Interviewer: The target is the CBS domain-containing protein YhcV from Bacillus subtilis: MSSVKDTMTTQVATVSPNQTIQEAASLMKQHNVGAIPVVEQGVLKGMLTDRDIALRTTAQGRDGQTPVSEVMSTELVSGNPNMSLEDASQLMAQHQIRRLPIVDQNNLVGIVALGDLAVNQMSNESAGSALTNISHQNIH

The starting nanobody, numbered sequentially along its chain, is: QLQLVESGGGLVQAGGSLRLSCTASGSTLVMGWFRQGPGKEREFVAVIDIEKNKAYYVDSVKGRFTISRDNAKNTLYLQMNSLKSEDTAVYYCAAILNSVDLRRYWGKGTRVTVSS

Designer: Every structure and binding outcome here is predicted rather than measured.

Interviewer: With that nanobody as the template, does N98W give the target a stronger partner?

Designer: No, a weaker one is predicted. Binder N98 makes a backbone hydrogen bond with target R98. Tryptophan trades it for contact with target Q96 and L114, and the binder shifts, suggesting that the ring is hard to accommodate.

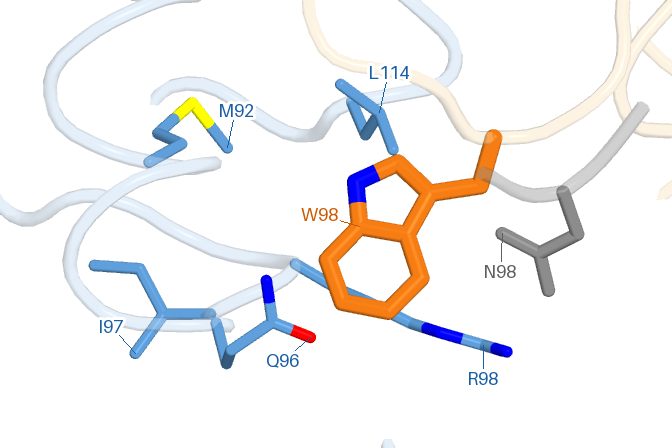
N98W near target Q96, R98 and L114, with the old binder laid onto the new pose, the old side chain gray, the new one orange and target residues blue. Dashes in these pictures mark polar contacts in a single prediction; the text counts only contacts that most of the models share.

Interviewer: Does D49L make the binder stick better?

Designer: No, predicted binding is far worse. Binder D49 touches target V119 and lies near the like charge of target D116. Leucine removes that repulsion, yet the mutant cannot be placed reliably. A hydrophobic group may be a poor neighbor for the target's carboxylate.

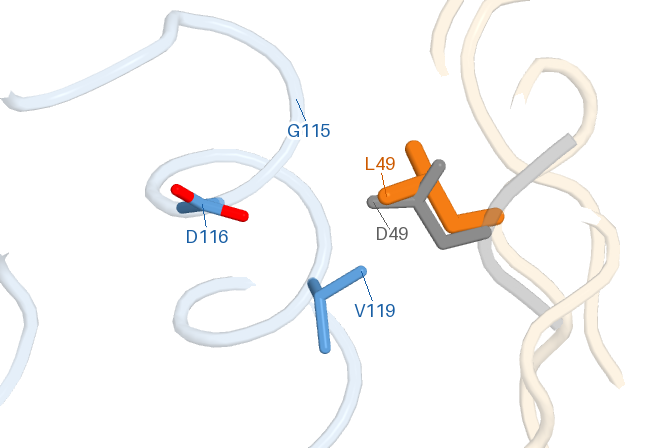
D49L beside target G115, D116 and V119.

Interviewer: If we make I96F/R103S, do we lose affinity?

Designer: No, predicted affinity is kept, and the template stays. Phenylalanine covers the same helical patch as isoleucine: target A118, Q121 and M122. Binder position 103 has no consistent contact as either arginine or serine.

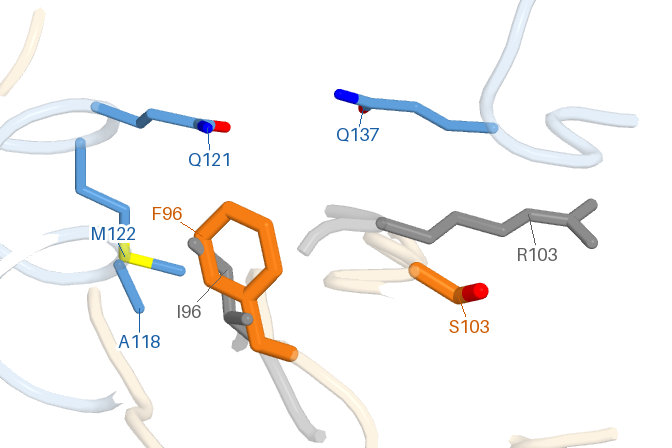
I96F/R103S with target A118, Q121, M122 and Q137.

Interviewer: True or false: L102Q would cost the binder some binding.

Designer: True, the predicted loss is large. Binder L102 rests against target L114, L117 and A118 and makes a backbone hydrogen bond with Q121. With glutamine, no dependable binding arrangement emerges, probably because a polar amide suits that hydrophobic patch poorly.

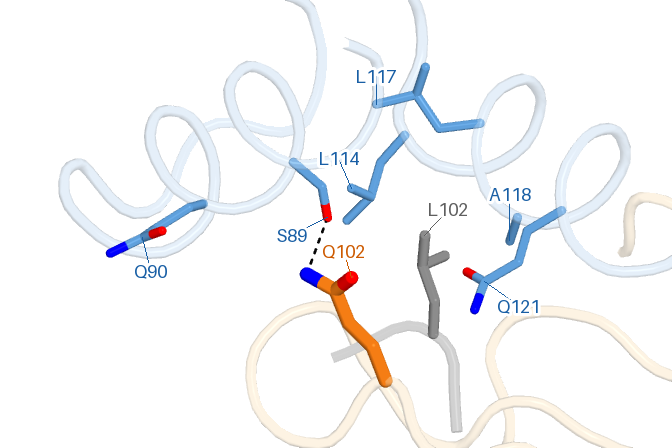
L102Q with target L114, L117, A118 and Q121.

Interviewer: Does V100P/R104T improve binding, or is it a liability?

Designer: Neither; it is modelled as neutral and not adopted. Binder V100 touches target A93 and Q96, whereas proline touches A93 and L114 and adds a backbone hydrogen bond with S89. Threonine still hydrogen-bonds to target Q121 but gives up arginine's contact with target M122 and salt bridge to E125. Gains and losses may cancel.

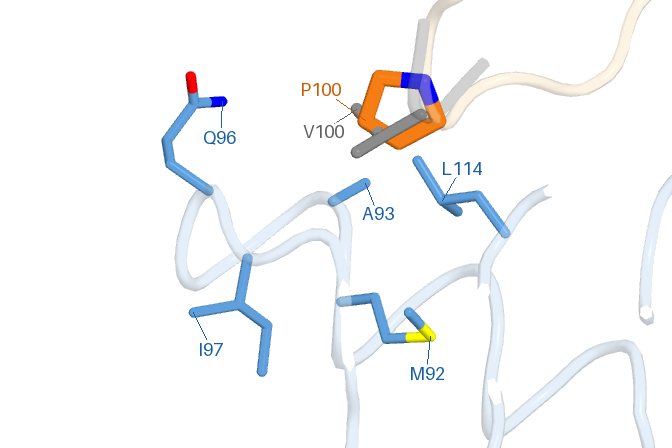
V100P with target A93, Q96 and L114.

Interviewer: Would N98D make a stronger partner than the template?

Designer: No, an equivalent one in the prediction, so asparagine stays. The backbone hydrogen bond with target R98 gives way to a salt bridge. Aspartate has nearly the same shape and complements arginine's charge, which may make it a fair exchange.

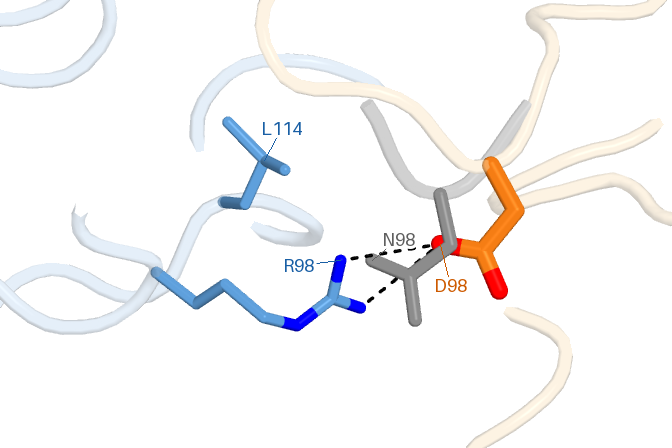
N98D beside target R98 and L114.

Interviewer: Does the binder hold on better with N98S?

Designer: No, computed binding worsens. Serine loses the bond to target R98, only grazing it and L114, and the binder moves. Since aspartate is tolerated and tryptophan is not, this position seems to need suitable length as well as polarity.

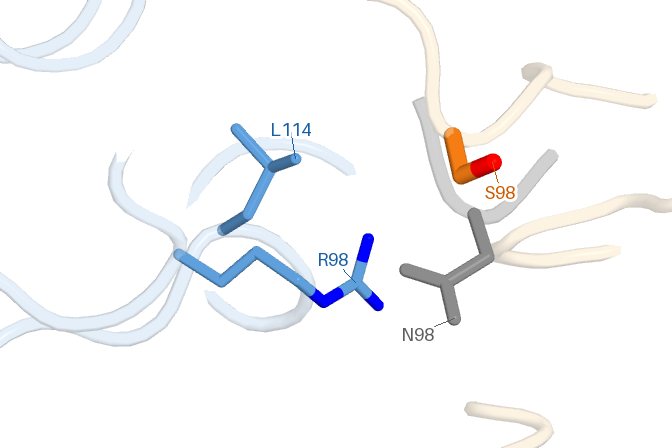
N98S beside target R98 and L114.

Interviewer: Do we give up affinity with I96Y?

Designer: No, affinity is expected to hold, and the template is unchanged. Tyrosine keeps isoleucine's contacts with target A118, Q121 and M122 and adds a hydrogen bond to Q121. Binder N98 loses its bond to target R98, which may offset the addition.

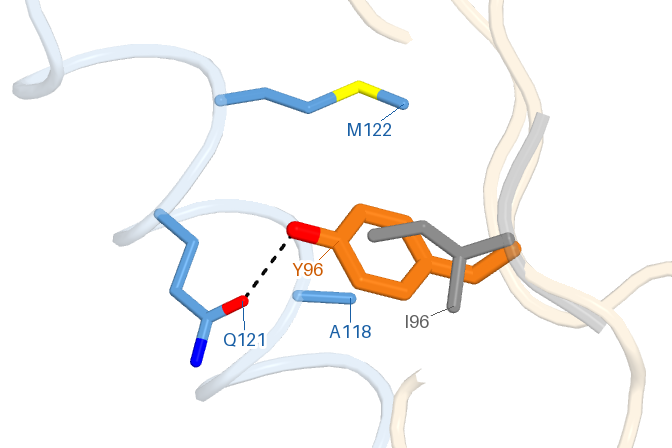
I96Y with target A118, Q121 and M122.

Interviewer: True or false: D49N would weaken binding.

Designer: False; it gains predicted binding and becomes the template. Asparagine keeps the contact with target V119 while removing the negative charge beside target D116. Leucine also removes that charge but fares badly, so the benefit probably comes from easing repulsion while staying polar.

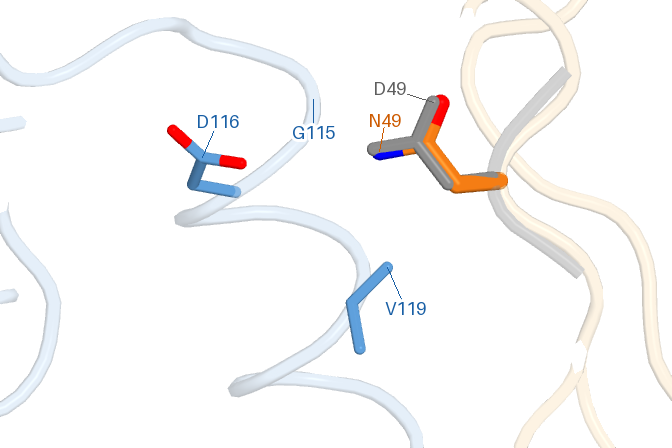
D49N beside target G115, D116 and V119.

Interviewer: Is A95K/L102Y an improvement or a liability?

Designer: It is a severe predicted liability. In the template, binder A95 just brushes target M122, and binder L102 lies against target L114 and L117. The mutant has no trustworthy placement. Lysine's charge or either residue's added bulk could be responsible, and the pair cannot separate them.

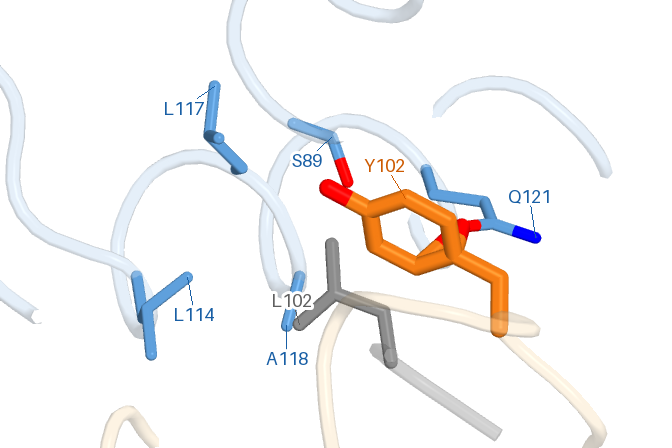
L102Y with target L114, L117, A118 and Q121.

Interviewer: Does Y105A give the target a stronger partner?

Designer: Yes, a stronger one is predicted, and Y105A joins D49N in the template. Neither tyrosine nor alanine makes a lasting contact with the target, so the contacts do not explain the gain.

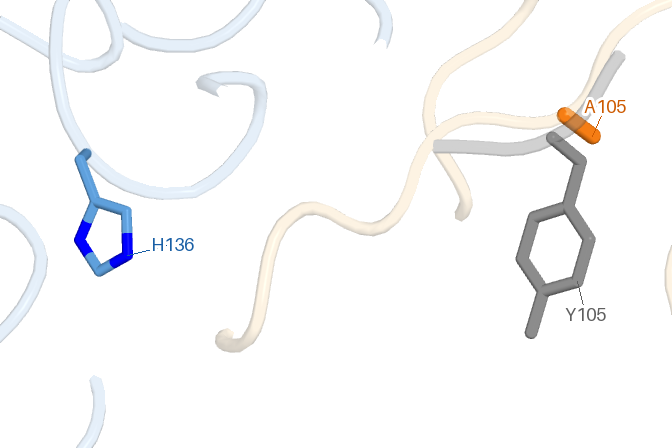
Y105A with target H136.

Interviewer: Does V100P on its own make this template stick better?

Designer: No, modelled binding is slightly worse. Valine touches target A93, Q96 and L114, and proline keeps only A93 and L114. Binder R104 also loses its hydrogen bond to the backbone of target Q121. Proline's rigid ring may make the binder's loop fit a little less well.

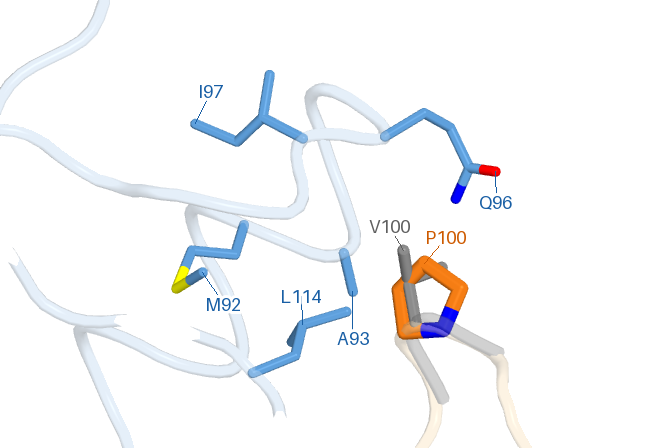
V100P with target A93, Q96 and L114.

Interviewer: If we make L102N, does affinity drop?

Designer: Yes, predicted affinity falls sharply. In this template, leucine only skims target S89, L114, L117 and Q121. With asparagine the binder repositions, and the new residue meets target I134 and I139, hydrogen-bonding to the I134 backbone. Light as its contacts are here, leucine may help seat the binder on the hydrophobic patch.

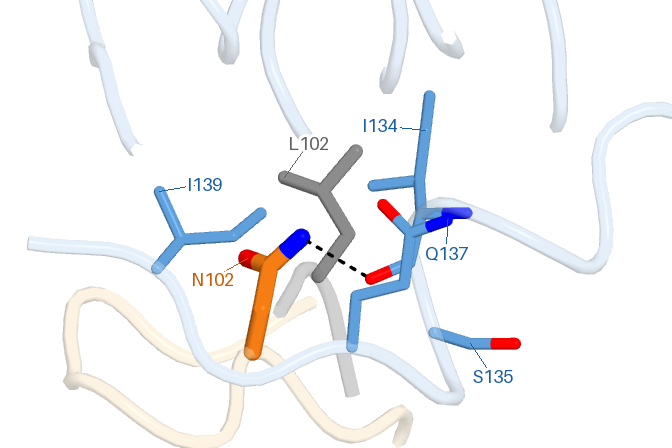
L102N near target I134 and I139, with the old binder laid onto the new pose.

Interviewer: True or false: V30A/R104Q would cost some binding.

Designer: False; computed binding rises, and both mutations enter the template. Binder V30 touches target A118, V119 and M122, while alanine keeps only A118. Binder R104 hydrogen-bonds to the backbone of target Q121, and glutamine also bonds to that residue. Binder V47 gains contact with target V119. Smaller side chains may let the helix settle better, but neither mutation can be credited alone.

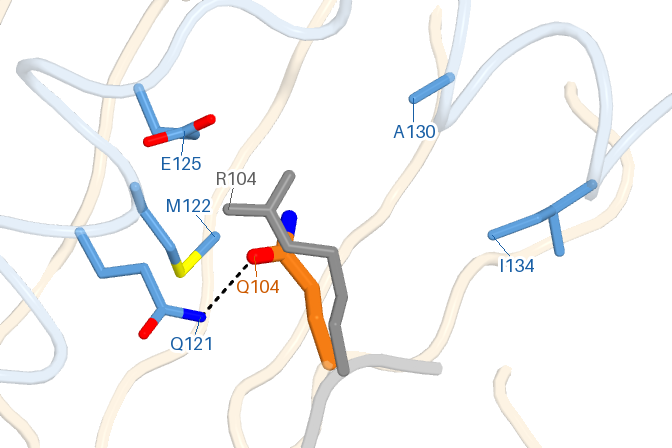
R104Q with target Q121, M122 and E125.

Interviewer: Does L29I help binding or hinder it?

Designer: It is predicted to hinder slightly, so leucine stays. Both side chains lie against target L114 and A118, and binder L102 even gains contact with those residues. The contacts leave this small decline unexplained.

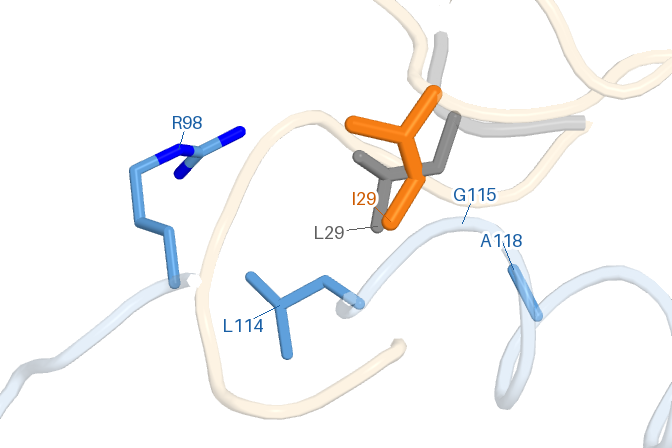
L29I with target L114, G115 and A118.

Interviewer: Is the S99T/V100P mutant a stronger partner than the template?

Designer: No, it is modelled as weaker. Binder position 99 only grazes target L114 either way. Proline loosens valine's contacts with target A93, Q96 and L114, and binder Q104 loses its hydrogen bond to target Q121. This fits the slight cost of V100P alone, though threonine may contribute.

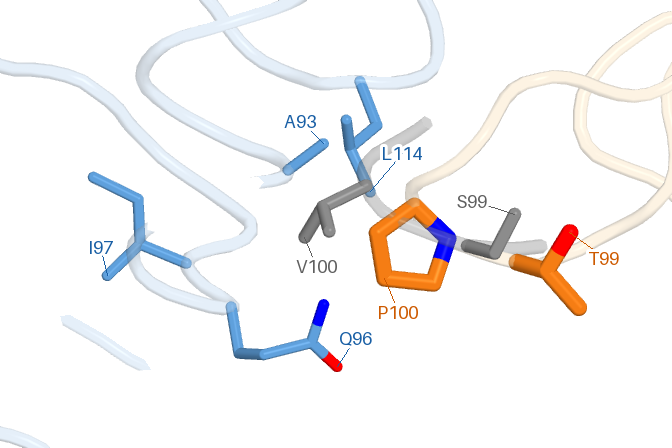
S99T/V100P with target A93, Q96 and L114.

Interviewer: Does V47S/N98Q make the binder stick better?

Designer: No, predicted binding is worse. Binder V47 sits against target V119 and M122, which the smaller, polar serine hardly reaches. Glutamine, one carbon longer than asparagine, loses the hydrogen bond to target R98. Either change could account for the decline.

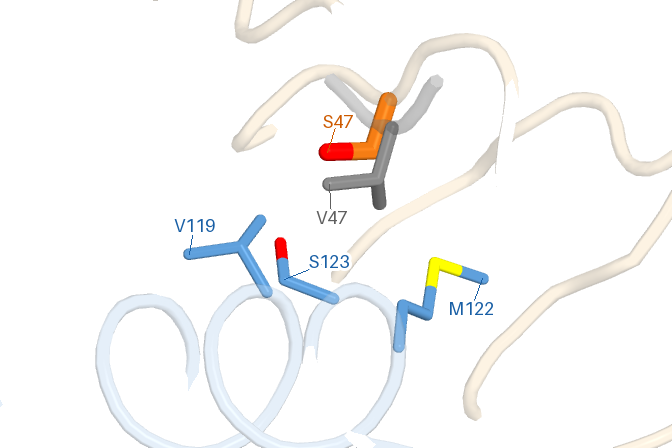
V47S with target V119, M122 and S123.

Interviewer: Which design comes out best overall?

Designer: The V30A/D49N/R104Q/Y105A mutant is predicted to bind far better than the starting nanobody, with moderate confidence in its interface. Its sequence is: QLQLVESGGGLVQAGGSLRLSCTASGSTLAMGWFRQGPGKEREFVAVINIEKNKAYYVDSVKGRFTISRDNAKNTLYLQMNSLKSEDTAVYYCAAILNSVDLRQAWGKGTRVTVSS

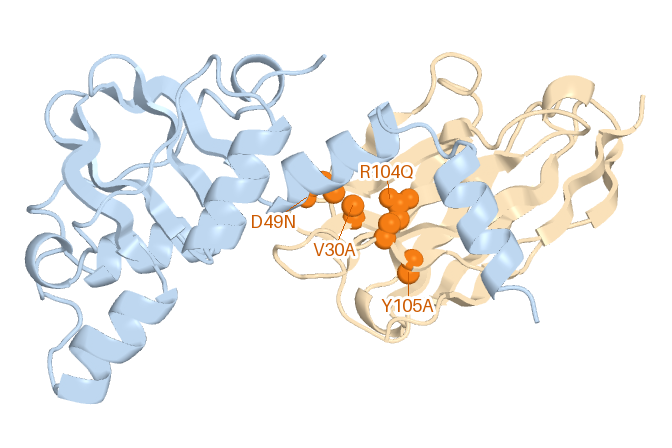
The whole final complex, with the target pale blue, the binder pale orange and the side chains of V30A/D49N/R104Q/Y105A as orange spheres.

Interviewer: What does this target want from a binder?

Designer: The predictions favor a hydrophobic face along the target's helical stretch from L114 to S123. Binder L29 and A30 meet target A118; binder F34, V47 and I96 surround target M122; and binder V47 and Y56 cover target V119. Binder V100 spans target A93, Q96 and L114, while binder L102 rests on target L117. Binder position 96 accepts aromatic rings without gaining from them.

Around that face, they favor well-matched polar groups: neutral asparagine at binder position 49, and asparagine or aspartate at binder position 98, facing target R98. Binder K52 forms a salt bridge with target D116, and binder Q104 hydrogen-bonds to target Q121. V30A and R104Q are favored as a pair, and Y105A on its own.

They weigh most heavily against leucine at binder position 49 and polar replacements for binder L102. They also disfavor tryptophan or serine at binder position 98 and, more mildly, proline at 100 and isoleucine at 29.